The target is ribosomal-protein-alanine N-acetyltransferase from Archaea.

Target sequence: MPQQYSNYLTSPKSGVVVRKATAGDIPRIVRIESESFKDPYSPLLLMNLLSLYPTGFLVAESHQGILGYIIVRIIGGKGHIIGLATDEKARGKGVGSLLVKKAMEYFKTRSAKGAWLEVRTSNINAQNFYEKRGFQPLRIIKRYYGDGEDALLLYHHLLA

Starting binder sequence: MDEKSERILEELRKLHDQMDELAMNKDDDDDDEDDNKLFDKLKKKFEKALKELKKDKGAIFQYLIMKNILKLVKDYYENGNDFLRQR

Every structure and every effect on binding described here comes from computation, not experiment.

## Variant 1: positions 21 and 85

The likely effect of the binder edits E21->I and R85->K is that binding gets stronger. Position 21 in helix 1 still rests against target I75, and position 85 in the C-terminal tail still meets target Y144, while binder M24 loses its contact with I75. Isoleucine plausibly suits that nonpolar neighbour better than a charged glutamate does, but neither edit is tested alone. Both are carried forward.

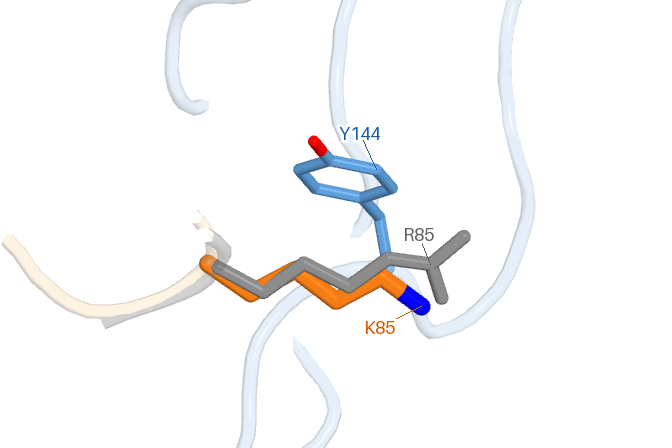
R85->K beside target Y144, with the old side chain in gray, the new one in orange and the target in blue. Here and below, any dashes link polar atoms that lie close in one sampled model; the description keeps to bonds found in a majority of the models.

## Variant 2: positions 86 and 87

Q86->W with R87->H makes predicted binding much weaker. Before the edits, binder Q86 lies against target D39 and Y41. Binder R87 forms a salt bridge with target E33, contacts target F37 and Y41, and hydrogen bonds through its backbone to target D39 and R120. The variant cannot be placed reliably. Histidine, shorter and mostly neutral, probably cannot replace arginine, though the tryptophan may also hurt.

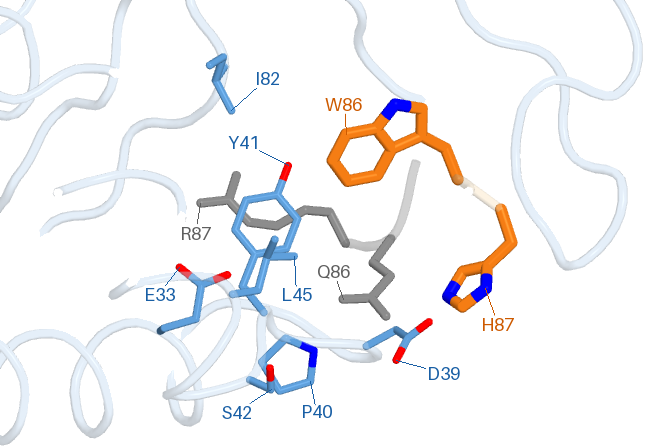
Q86->W and R87->H overlaid on the earlier design's pose, near target E33, D39 and Y41.

## Variant 3: position 85

The K85->W variant is set against the best design so far, and its computed binding is far inferior. The tail lysine lies against target Y144, whereas the tryptophan variant has no dependable binding arrangement. Arginine and lysine both fit here, so the site may need flexibility or positive charge, despite the aromatic neighbour.

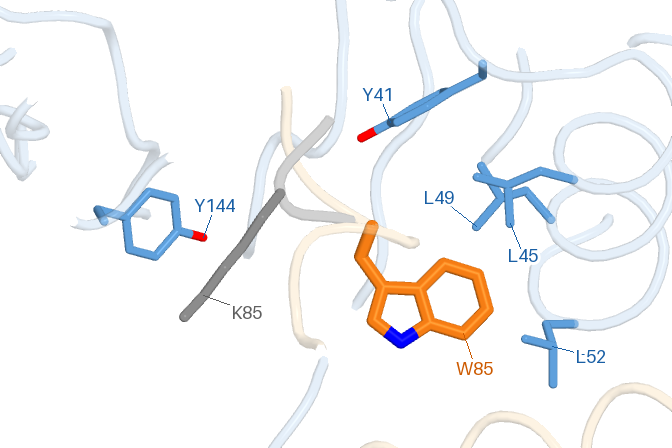
K85->W overlaid on the earlier design's pose, with target Y41, L45, L49, L52 and Y144.

## Variant 4: position 24

M24->F yields a binder expected to grip the target much less firmly than the best design so far. The helix 1 methionine touches target W116, but phenylalanine finds no lasting partner. Binder D17 also loses its hydrogen bond to target Y53, and binder D20 and Q86 lose touch with target I75 and D39, respectively. The spread of these losses suggests that the rigid ring disturbs how the binder sits.

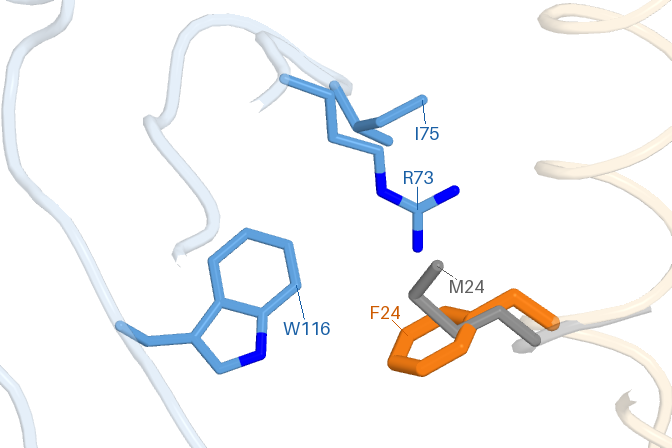
M24->F with target R73, I75 and W116.

## Variant 5: positions 83 and 87

Relative to the best design so far, F83->M with R87->K makes a far poorer binder in the prediction. These tail edits replace the ring that meets target L45 and the arginine that pairs with target E33, and the resulting placement is uncertain. Lysine keeps the charge but lacks arginine's flat, multiply hydrogen-bonding tip. That may matter, though its effect cannot be separated from that of the methionine.

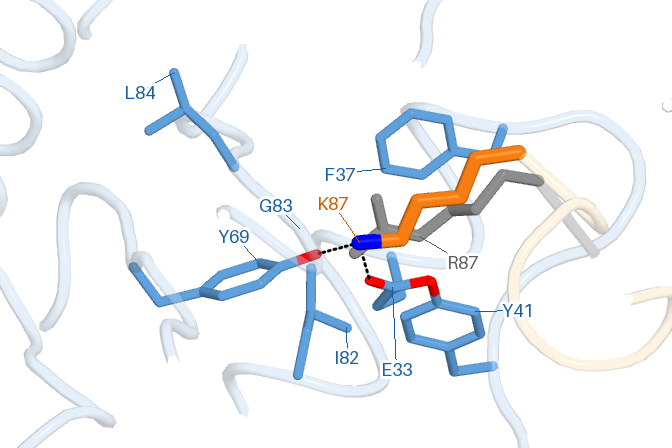
R87->K with target residues including E33, F37 and Y41.

## Variant 6: position 84

When L84->M is applied to the binder's tail, predicted binding should persist about unchanged. Methionine keeps the backbone hydrogen bond to target Y41 and the contacts with target L49 and I82, and also reaches target Y53 and R73. Binder I65 gains a contact with target M47, and binder K85 a hydrogen bond to the backbone of target Y144. The additions bring no clear benefit, so leucine stays.

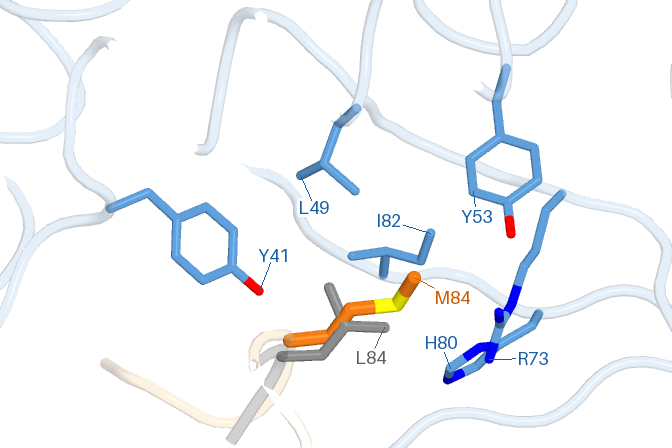
Binder L84->M among target Y41, L49, Y53, R73, H80 and I82.

## Variant 7: positions 16 and 87

The expected effect of H16->M and R87->T is that binding gets much weaker. In helix 1, methionine meets target L52 as histidine does. In the tail, threonine retains only target F37, giving up the salt bridge to E33, the contact with Y41 and the backbone hydrogen bonds. These losses are the likelier cause, and a new hydrogen bond from binder D82 to target Y144 does not compensate.

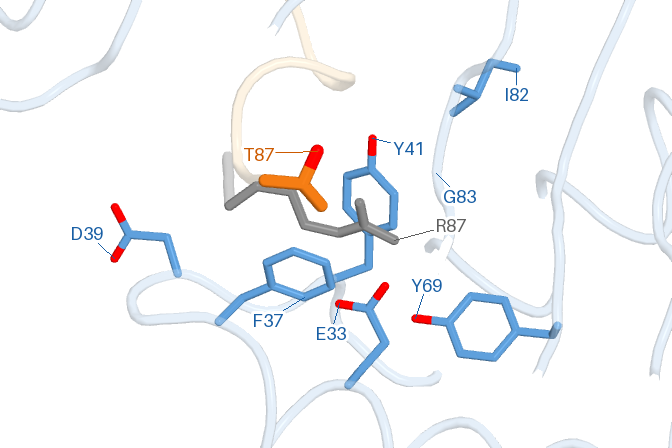
R87->T with target residues including E33, F37, D39 and Y41.

## Variant 8: positions 68 and 69

N68->Y with I69->F makes modelled binding much weaker. In helix 3, tyrosine turns a glancing approach to target L44 and N48 into full contact, while phenylalanine adds target L45 and L49 to isoleucine's partners, N48 and L52. Despite further gains elsewhere, binder H16, F61 and F83 lose target L52, M47 and L45, respectively. The large rings may win their contacts by displacing other parts of the binder.

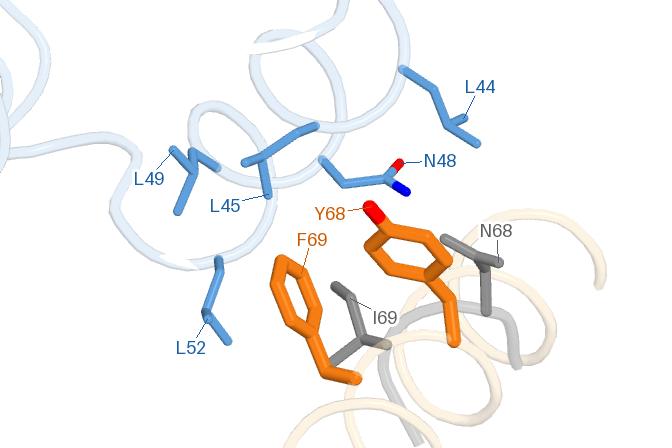
N68->Y and I69->F facing target L44, L45, N48, L49 and L52.

## Variant 9: position 17

Set against the best design so far, the D17->V variant shows inferior predicted binding. Valine preserves this helix 1 position's contact with target I75 but cannot form aspartate's hydrogen bond to target Y53. That polar link appears to be worth more than a greasier surface beside I75.

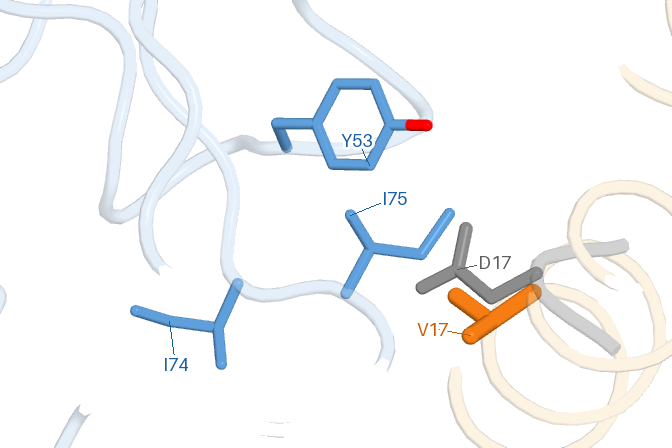
D17->V with target Y53, I74 and I75.

## Variant 10: position 69

I69->L yields a binder computed to hold the target less firmly than the best design so far. Both side chains reach from helix 3 to target N48 and L52, and binder M24 even regains target I75, so the contacts do not explain the decline. The site may prefer a side chain that branches next to the backbone, as isoleucine does.

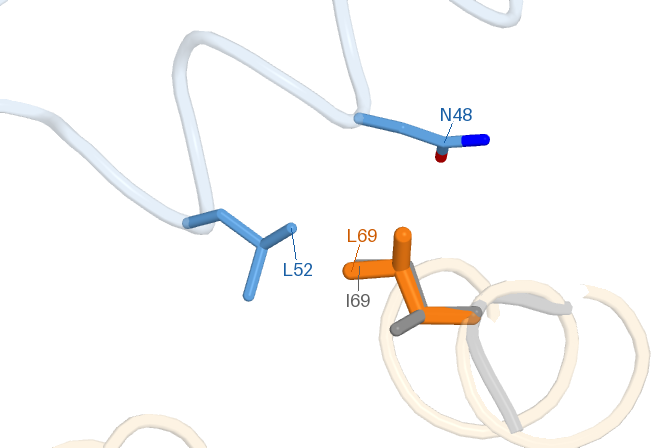
I69->L beside target N48 and L52.

## Variant 11: positions 66 and 69

Relative to the best design so far, M66->F with I69->V is predicted to make a better binder. In helix 3, methionine only grazes target S51, whereas phenylalanine rests against S51 and L52. The smaller valine keeps target N48 and L52. Binder Q62 gains a hydrogen bond to target S51, and binder I65 a contact with target M47, suggesting that the helix settles more snugly. Either edit could be responsible, and both are carried forward.

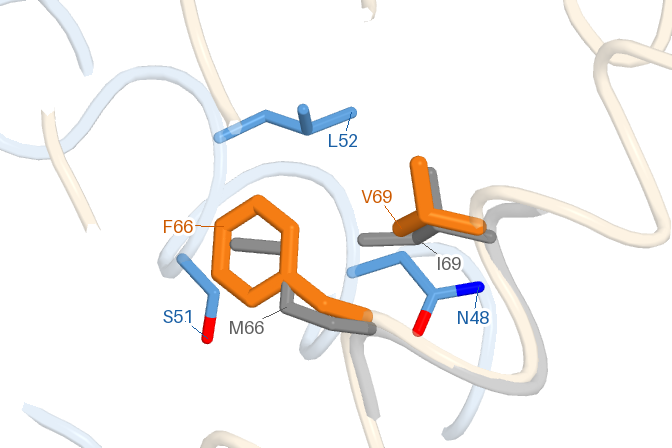
M66->F and I69->V facing target N48, S51 and L52.

## Variant 12: positions 66 and 68

When F66->L and N68->F are applied, modelled binding should weaken sharply. Leucine only skims target S51 and L52, and binder Q62 loses its hydrogen bond to S51. At position 68, phenylalanine leans on target L44, where asparagine lightly brushes L44 and N48. Both variants with a ring at 68 fare badly, although each includes a second edit that could be the cause.

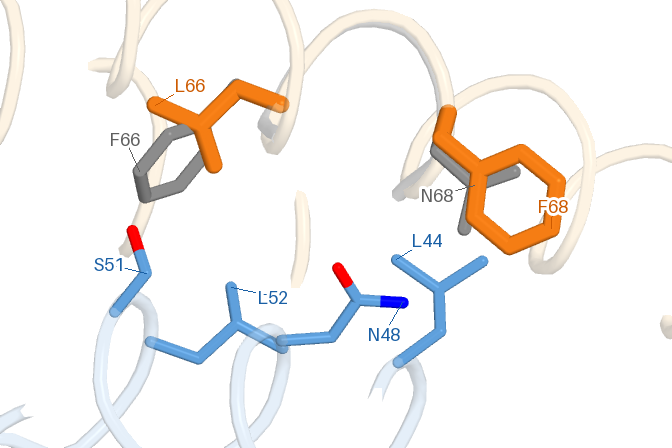
F66->L and N68->F with target L44, N48, S51 and L52.

## Variant 13: positions 72 and 82

The predicted effect of L72->F and D82->H is that binding gets neither clearly stronger nor weaker. Position 72 in helix 3 stays at the fringe, adding a faint touch on target L45 to one on N48. Position 82 in the tail loses its marginal contact with target Y144, and binder R87 loses a hydrogen bond to the backbone of target I82. Both edited sites seem peripheral, and neither edit is kept.

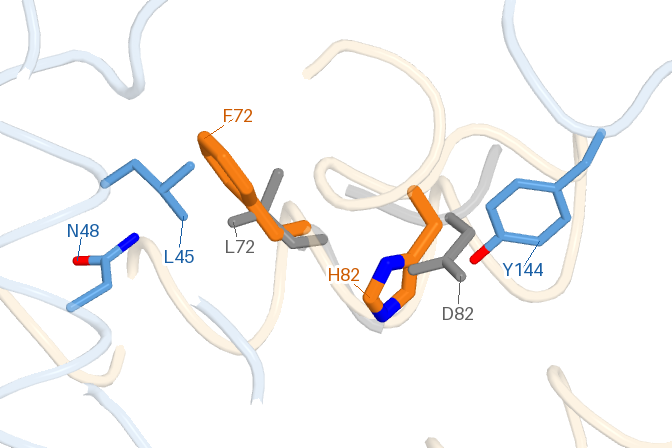
Binder L72->F and D82->H with target L45, N48 and Y144.

## Variant 14: position 16

H16->Y makes computed binding essentially no different. Either ring lies against target L52 from helix 1, so the larger one seems to offer nothing extra. Binder R87 again loses its hydrogen bond to the backbone of target I82, at little apparent cost. Histidine stays.

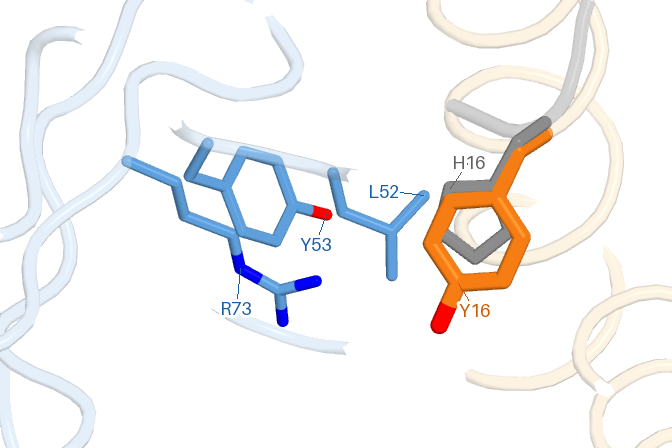
H16->Y with target L52, Y53 and R73.

## Variant 15: position 83

The F83->P variant is set against the best design so far, and its predicted binding is superior. Phenylalanine sits against target L45, while proline only brushes L45 and Y41. Binder N68 now engages target L44 and hydrogen bonds to target N48, although binder R87 loses its bond to the backbone of target I82. Proline restricts the backbone and may hold the tail in a useful shape, or removing the bulky ring may let helix 3 sit closer. The edit is carried forward.

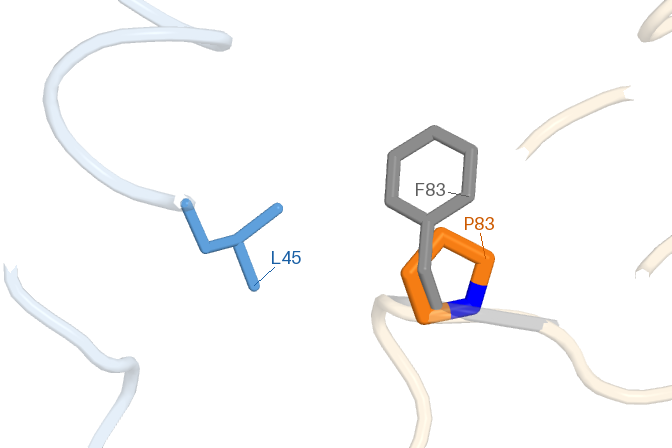
F83->P beside target L45.

## Variant 16: positions 16 and 24

H16->L with M24->Y yields a binder expected to grip far less firmly than the best design so far. The original helix 1 residues contact target L52 and I75, respectively, but the variant's position is too uncertain to assign new contacts. The result echoes M24->F and suggests that position 24 tolerates rings poorly, though the leucine may contribute.

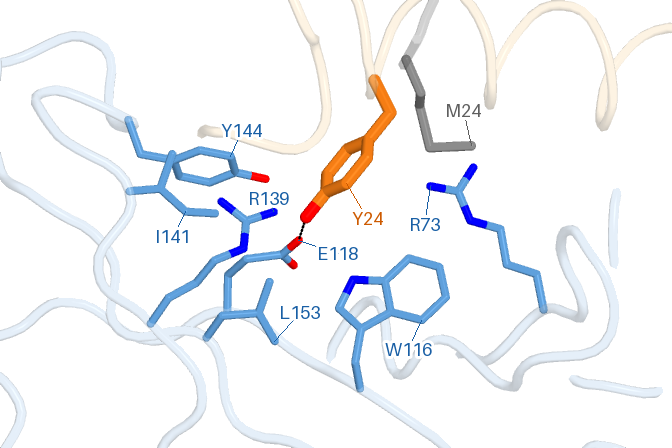
M24->Y with target residues including R73, W116 and Y144.

## Variant 17: position 87

Relative to the best design so far, R87->A makes a far poorer binder in the model. A methyl group cannot pair with target E33 or reproduce arginine's reach across target F37 and Y41, and no reliable placement emerges. This edit isolates the terminal arginine's importance, and suggests that its loss also hurts the earlier histidine, lysine and threonine variants.

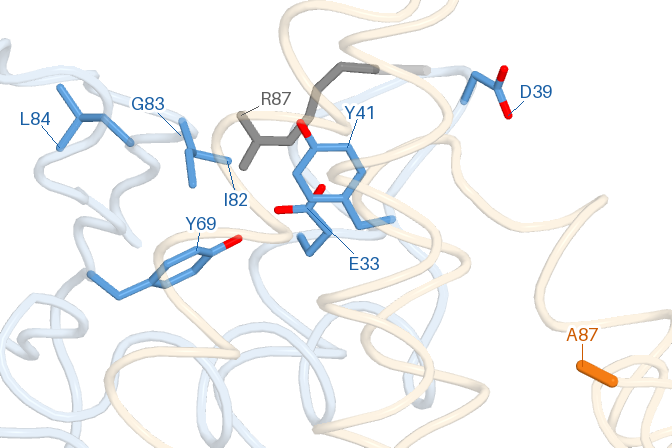
R87->A overlaid on the earlier design's pose, near target E33, D39 and Y41.

## Variant 18: position 66

When F66->M is applied, binding is expected to persist about unchanged. The restored helix 3 methionine now contacts target S51 and L52 as phenylalanine does, and binder D17 gains a packing contact with target Y53. This hints that I69->V supplies much of the gain in variant 11, although binder P83 is now present too. Phenylalanine stays.

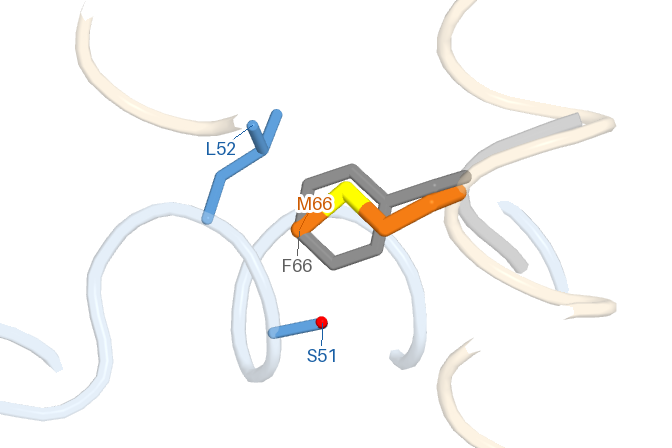
F66->M beside target S51 and L52.

## The resulting design

The best design overall is variant 15, which carries E21->I, M66->F, I69->V, F83->P and R85->K. It is predicted to bind far better than the starting design, and its interface is modelled with confidence.

Final binder sequence: MDEKSERILEELRKLHDQMDILAMNKDDDDDDEDDNKLFDKLKKKFEKALKELKKDKGAIFQYLIFKNVLKLVKDYYENGNDPLKQR

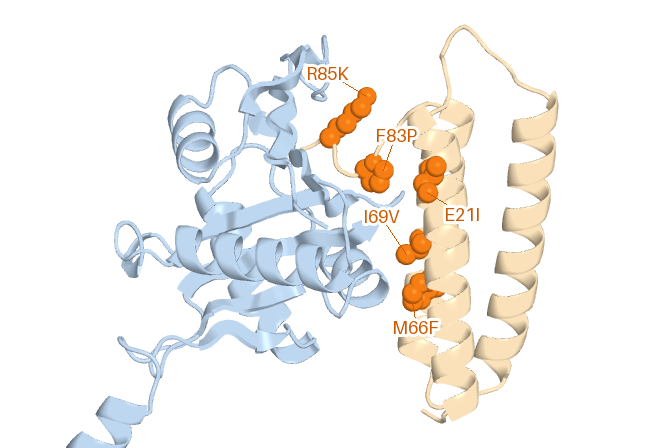
The whole final complex, with the target in pale blue, the binder in pale orange and the side chains that differ from the start as orange spheres.

## What this target wants

The predictions favor a binder tail anchored by R87, whose side chain pairs with target E33 and lies against target F37 and Y41. Binder position 84 takes leucine or methionine against target L49 and I82. Position 85 suits a flexible, positive side chain beside target Y144, and position 83 does better with proline than with phenylalanine.

On binder helix 1, they favor D17 for its hydrogen bond to target Y53, histidine or tyrosine at 16 against target L52, and a flexible methionine at 24. The final model also has binder I21 against target I75, and a salt bridge from binder D20 to target R73 that no edit tests directly. On helix 3, they favor a compact, beta-branched residue at 69 against target N48 and L52, phenylalanine or methionine at 66, and retaining N68, which can hydrogen bond to target N48.

The predictions argue against replacing binder R87, against aromatic rings at 24, and against tryptophan at 85, valine at 17 or leucine at 69. Rings at 68 and 69 also look risky, though that evidence comes only from paired edits. On this surface, extra bulk and extra contacts do not reliably improve predicted binding.